Client: Which surface of the target does this nanobody cover?

Consultant: It covers a patch of helices, strand and loops on ubiquinone menaquinone biosynthesis methyltransferase from Botryosphaeriaceae, where hydrophobic side chains lie alongside acidic ones. All structures and outcomes here are predictions, with no binding measurements behind them.

Client: The target sequence is: MSAATPTQDGRRQPVTSLLTIGLDLDWAAAHLGHKLDMPTVRAAVAKGLQEFDAVPDLFHETYFFVPDDDDEVDNNNQENDDDRIRDEGRGVWAESERKIRGGGHQGRPWDGVCIGWGLRGQPDMTVVFERMVNLVREASPGSRLVFAGPAADHFGTAKRNWPNLRKVDQ

The starting nanobody is: EVQLLESGGGEVQPGGSLRLSCAASGFTLLLIDMHWYRQAPGKQREWVSTITLNGPTDYAESVKGRFTISRDNAKNTLYLQMSSLRAEDTAVYYCARTRTVRRKPDVWGQGTLVTVKP

Modelled complex:
Amino acid sequence: MSAATPTQDGRRQPVTSLLTIGLDLDWAAAHLGHKLDMPTVRAAVAKGLQEFDAVPDLFHETYFFVPDDDDEVDNNNQENDDDRIRDEGRGVWAESERKIRGGGHQGRPWDGVCIGWGLRGQPDMTVVFERMVNLVREASPGSRLVFAGPAADHFGTAKRNWPNLRKVDQ
Amino acid sequence: EVQLLESGGGEVQPGGSLRLSCAASGFTLLLIDMHWYRQAPGKQREWVSTITLNGPTDYAESVKGRFTISRDNAKNTLYLQMSSLRAEDTAVYYCARTRTVRRKPDVWGQGTLVTVKP
């Protein structure tokens, strides 16, 4: 988890929090990959999301949604102390709700939830997109819904919604 | 198509250091949760460390302060820097990835052997 750098004068800066929800790229490769150059798609998504790391007043996280993952059960349960919670009975929609409802920076509600082009721009994904939008409205009703286009201009998308954000040189 | 390839294992004296590498192909390592596991002779495979796609890292208690997980996005490569090695760190080390809500990794490397001489 990354936190914004304080201002040069020592005051605490407001931190905008943004959750990006994208279509899982392995799933996209399997179901859309004969139509797409998936290495190029992966690079564009990675670059777009990495731009957020250059924005000091932005807390951001990304969640990749797998449409068919919710019915798998791991039968190799161990008594080991893996501190990450990976309950096999939750399913992908329960995990999506947990991520959206749980908030971002310091547990506060997300200021925005960005839904990526993979979910919004694909005709076969219309029902999933509709359910995701309604889940965001229910689980984080104060969050602004924000939509990335096919060019993966993640910073530009955030900037038009929060105009005080700025990238800094690294 | 999706592959993980570990390297960097070998023999080392107690207190020594090694750096393991895991080259990823067929996917973008930055966009997924990545892990190191290890399996000592006669034991079950155990989790060692994780770096999430959002950046946070975590470690098994037995390796905290001695091991550091990192990645190089330009090389699409995961690393495990191991220092202050002990005989009980002797194991085959595997890199693995997980997606979303699954407990079980869906892709594993073939492993690289680390031997810490007694």

Numbering runs sequentially along each chain, without an antibody scheme. What does G26Q in the binder's CDR1 do?

Consultant: It leaves the score about level. Glycine only grazes target R42, and glutamine finds no lasting partner, so the starting design stays.

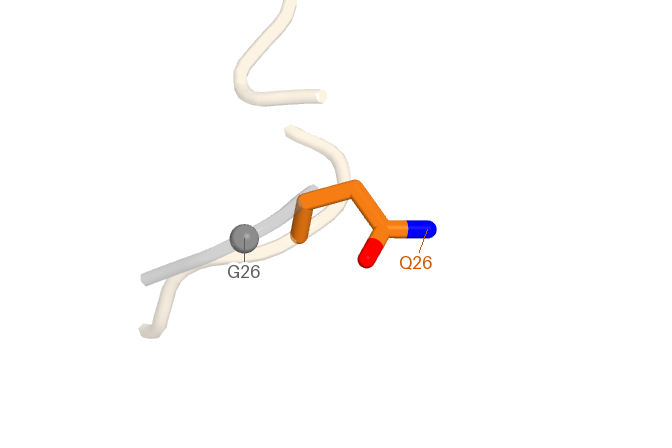
G26Q, with the old side chain gray and the new one orange; target residues, blue in close-ups, are too distant to appear. Here and below, any dashes link polar atoms that lie close in one sampled model; only those that persist from model to model count as bonds in the text.

Client: What about L31F+I32Y+V101N?

Consultant: This variant is superior by the score and becomes the best design so far. In CDR1, F31 keeps leucine's contacts with target V45, A46 and F64 and adds L25 and R42. Where I32 has no steady partner, Y32 lies against target D26 and hydrogen bonds to it. In CDR3, N101 trades valine's packing against target E95 for a backbone-to-backbone hydrogen bond with I85. The pose also shifts, and no single mutation can take the credit.

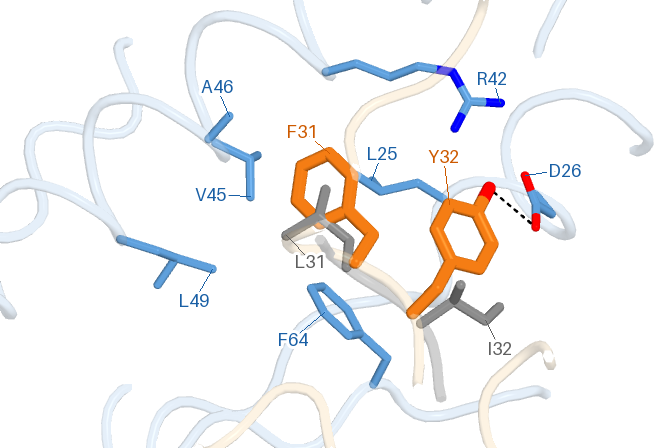
L31F and I32Y beside target L25, D26, R42, V45, A46 and F64.

Client: Building on that, how does F31Y fare?

Consultant: The calculation strongly disfavors it. F31 sits against target L25, R42, V45, A46 and F64, but with tyrosine the binder cannot be placed reliably. The added hydroxyl may be hard to accommodate in this largely nonpolar patch.

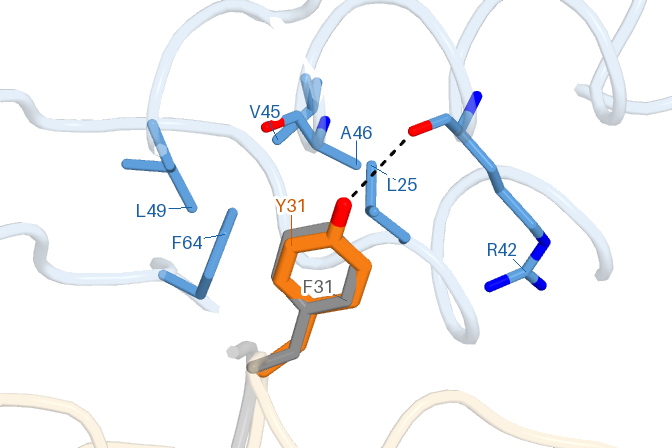
F31Y among target L25, R42, V45, A46, L49 and F64.

Client: And L53S+N54R+R99G?

Consultant: It is far inferior by the score, with no dependable pose. In the best design so far, CDR2 meets a target strand: L53 rests on F64, while N54 touches E61 and hydrogen bonds to the T62 backbone. In CDR3, R99 forms salt bridges with target D24 and D26. Losing hydrophobic packing and charge pairing together could explain the drop, but the effects cannot be separated.

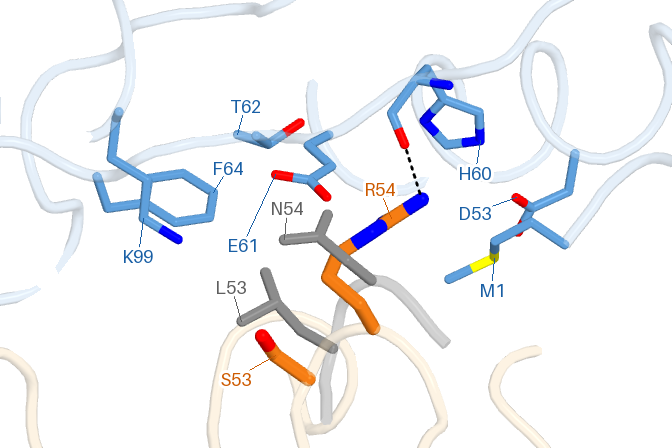
L53S and N54R near target D53, E61, T62 and F64.

Client: What happens with N101R?

Consultant: It is computed to be favorable and is carried forward. Arginine retains the backbone bond to target I85, adds packing against V66 and V92, and forms a salt bridge with E95. Its long aliphatic stem and charged tip seem to suit a nonpolar surface edged by acid. Nearby, binder T100 gains a hydrogen bond to target D24 and contact with V66, although binder R99 loses its salt bridge to D24.

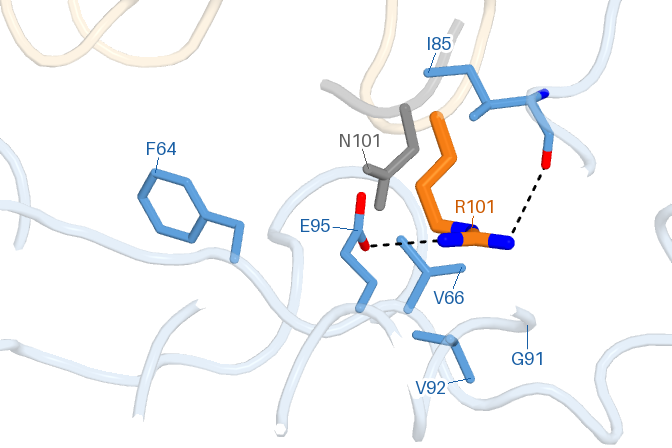
N101R with target V66, I85, V92 and E95.

Client: How does F31W+R101Y+K104Y compare?

Consultant: It is heavily disfavored by the calculation, and no trustworthy pose emerges. Tryptophan may crowd the patch that holds F31, and Y101 cannot reproduce arginine's salt bridge with target E95. The variant also replaces CDR3's K104, which touches target D83 and bonds to it through the binder backbone. Any of these could be responsible.

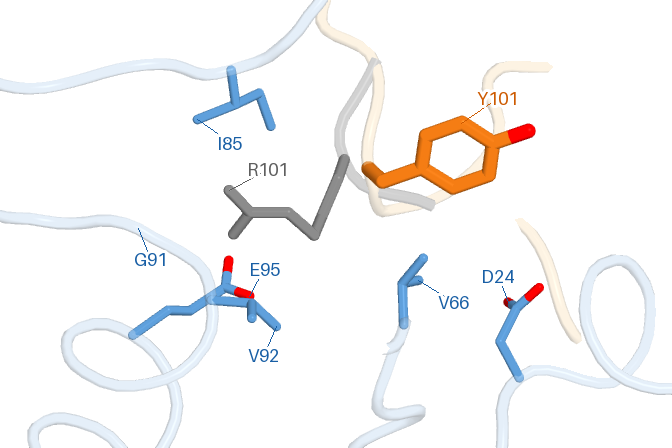
R101Y, with the variant overlaid on the earlier design's pose, near target V66, I85, V92 and E95.

Client: What does R101F do on its own?

Consultant: The score is essentially unchanged, so R101 stays. In a shifted pose, phenylalanine lies against target Y63, E95 and S96, in place of arginine's packing, salt bridge and backbone bond. Binder T100 loses its hold on target D24 and V66, but binder R97 and R99 gain salt bridges with target D26 and D24, respectively. The gains plausibly offset the losses.

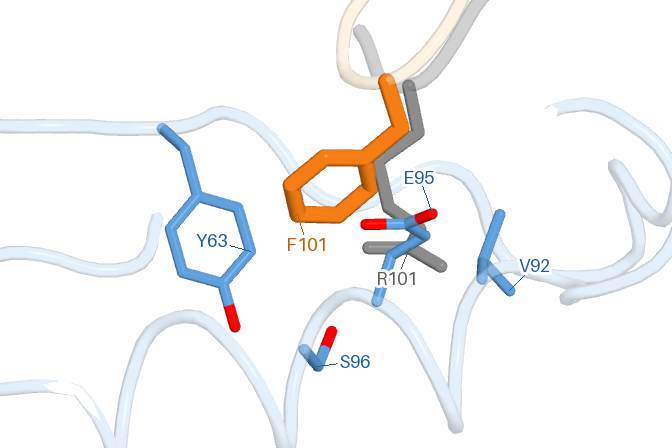
R101F, with the old binder overlaid on the new pose, beside target Y63, V92, E95 and S96.

Client: And next door, R102G?

Consultant: That is computed to be highly unfavorable. R102 packs against target loop residues D83 and R84, pairing with the charge of D83 despite the nearby positive R84. Glycine holds no steady contact, the pose moves, and binder T100 and R101 lose their hydrogen bonds to target D24 and I85. This suggests that R102 anchors its stretch of CDR3, though glycine's flexibility may also matter.

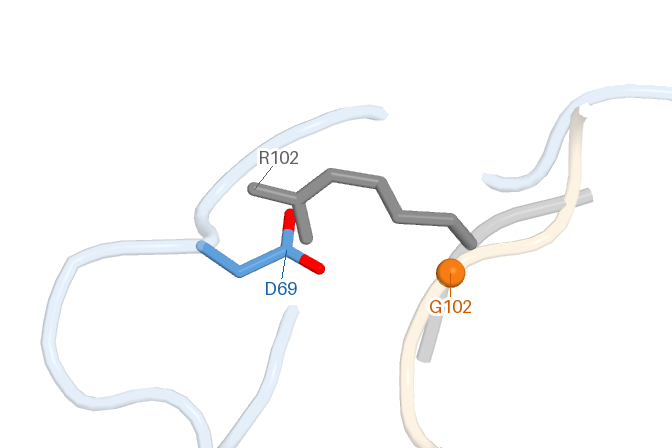
R102G, with the old binder overlaid on the new pose, near target D69.

Client: What is the result for R101T?

Consultant: It is inferior by the score. Threonine merely brushes target E95, giving up the salt bridge, the packing against V66 and V92, and the bond to I85. It is probably too short to span this site, and new salt bridges from binder R97 and R99 in the altered pose do not appear to compensate.

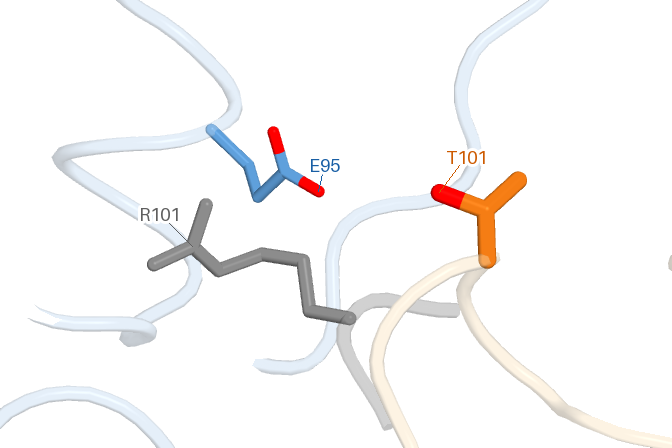
R101T, with the old binder overlaid on the new pose, beside target E95.

Client: How about K104R?

Consultant: The calculation has no real preference, and lysine stays. Both residues touch target D83 and hydrogen bond to it through their backbone. Arginine adds a salt bridge to D83 without evident benefit, perhaps because binder R102 already pairs with that charge.

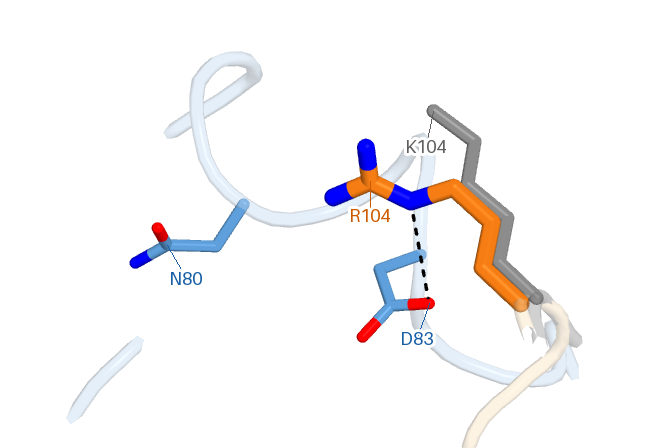
K104R near target N80 and D83.

Client: What does F31L do at this point?

Consultant: Restoring leucine is favored by the calculation, and this becomes the best design so far. Of the ring's partners, target L25, R42, V45, A46 and F64, leucine keeps only A46. However, binder Y32 gains a hydrogen bond to target R42, and the backbone of binder R103 gains one to target D83. The smaller side chain may let other residues settle more favorably, so broader contact at one position need not improve the whole interface.

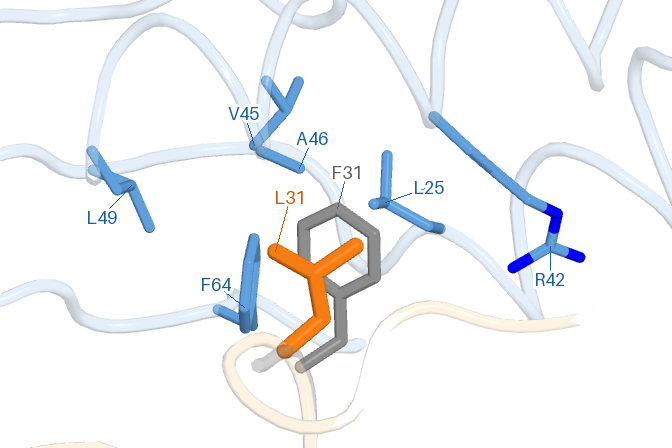
F31L among target L25, R42, V45, A46, L49 and F64.

Client: And Y32W on that design?

Consultant: By the score it is much inferior. Y32 packs against target D26 and hydrogen bonds to both D26 and R42, whereas tryptophan leaves the binder's placement uncertain. The indole is bulkier and lacks a hydroxyl that can both donate and accept hydrogen bonds, which likely makes it a poor fit.

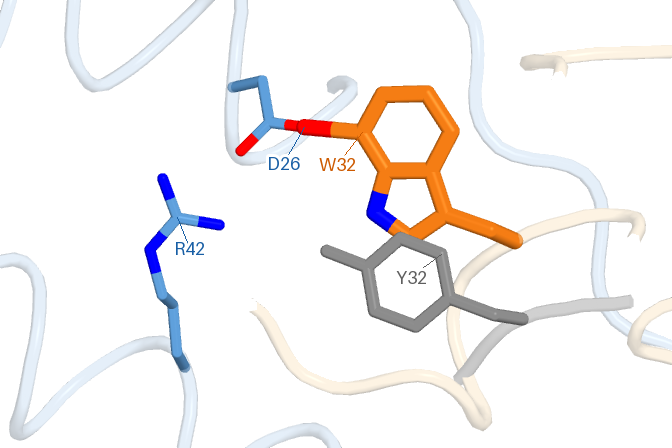
Y32W beside target D26 and R42.

Client: What comes of L30M+L31F+T98S?

Consultant: The combination is computed to be very unfavorable. Along the target helix, M30 touches A46 and Q50 where leucine touches L49 and Q50. F31 regains its broad packing, and binder position 98 has no stable contact either way. The pose shifts, binder Y32 loses its bond to target R42, and binder R102 approaches the like charge of target R98. This agrees with the preference for L31, but the whole drop cannot be assigned to phenylalanine.

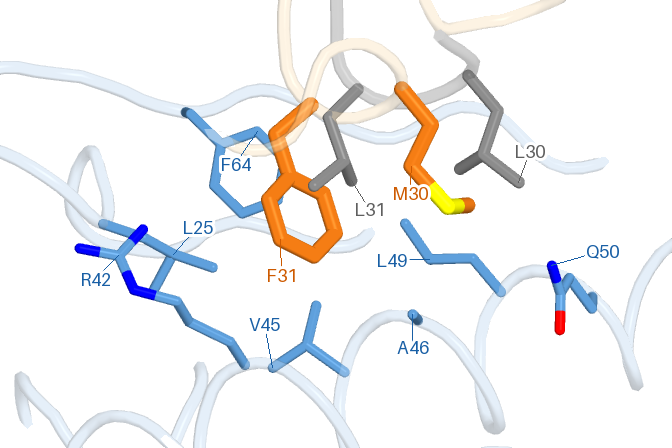
L30M and L31F with target R42, V45, A46, L49, Q50 and F64.

Client: How does L29F fare?

Consultant: It is computed to be roughly neutral and is not kept. Neither side chain at this CDR1 position engages the target steadily. Packing changes elsewhere, with binder L30 replacing T28 and L31 against target A46, but to no clear net effect.

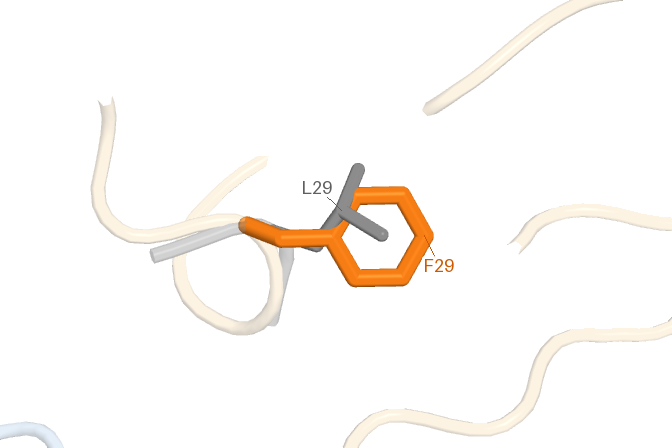
L29F, with no target residue near enough to be drawn.

Client: What about R101F now that position 31 is leucine?

Consultant: Here the calculation disfavors it. In this design R101 forms salt bridges with both target D69 and E95, alongside its packing and its backbone bond to I85. Phenylalanine again moves to target Y63, E95 and S96 in a shifted pose, and binder T100 loses its bond to target D24. Arginine seems to have more to lose here, which may explain why the same mutation is neutral alongside F31.

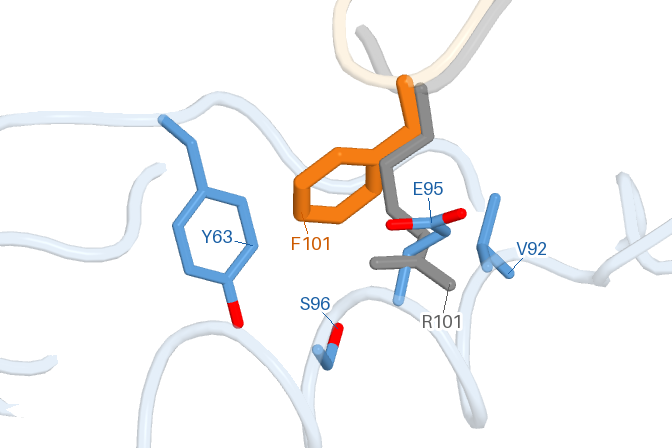
R101F, with the old binder superimposed on the new pose, near target Y63, V92, E95 and S96.

Client: Which design is best overall?

Consultant: The one from the F31L step, which differs from the start by I32Y+V101R. It is far superior to the start by the score, and its interface is predicted with confidence.

Its sequence is: EVQLLESGGGEVQPGGSLRLSCAASGFTLLLYDMHWYRQAPGKQREWVSTITLNGPTDYAESVKGRFTISRDNAKNTLYLQMSSLRAEDTAVYYCARTRTRRRKPDVWGQGTLVTVKP

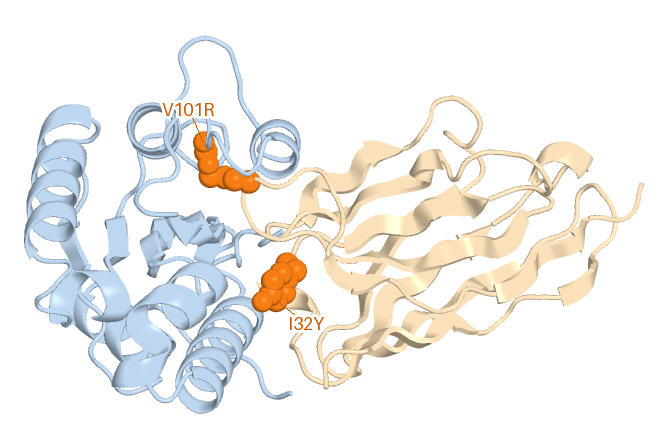
The whole complex, with the target pale blue, the binder pale orange and the I32Y+V101R side chains as orange spheres.

Client: So what does this target want from a binder?

Consultant: In CDR1, the predictions favor tyrosine at 32, bonding to target D26 and R42, and leucine at 31, which joins L30 against the target helix. In CDR2, L53 and N54 supply hydrophobic packing and a hydrogen bond to the target strand, though their individual importance is unresolved.

In CDR3, they favor arginine at 101, reaching across target V66 and V92 and pairing with D69 and E95, and arginine at 102, pairing with target D83. Backbone hydrogen bonds from binder residues 101, 103 and 104 fasten this segment to the target loop.

They argue against aromatic residues at binder position 31, especially tyrosine, as well as tryptophan at 32, threonine at 101 and glycine at 102. Phenylalanine at 101 is at best neutral, and G26Q, L29F and K104R offer no predicted gain.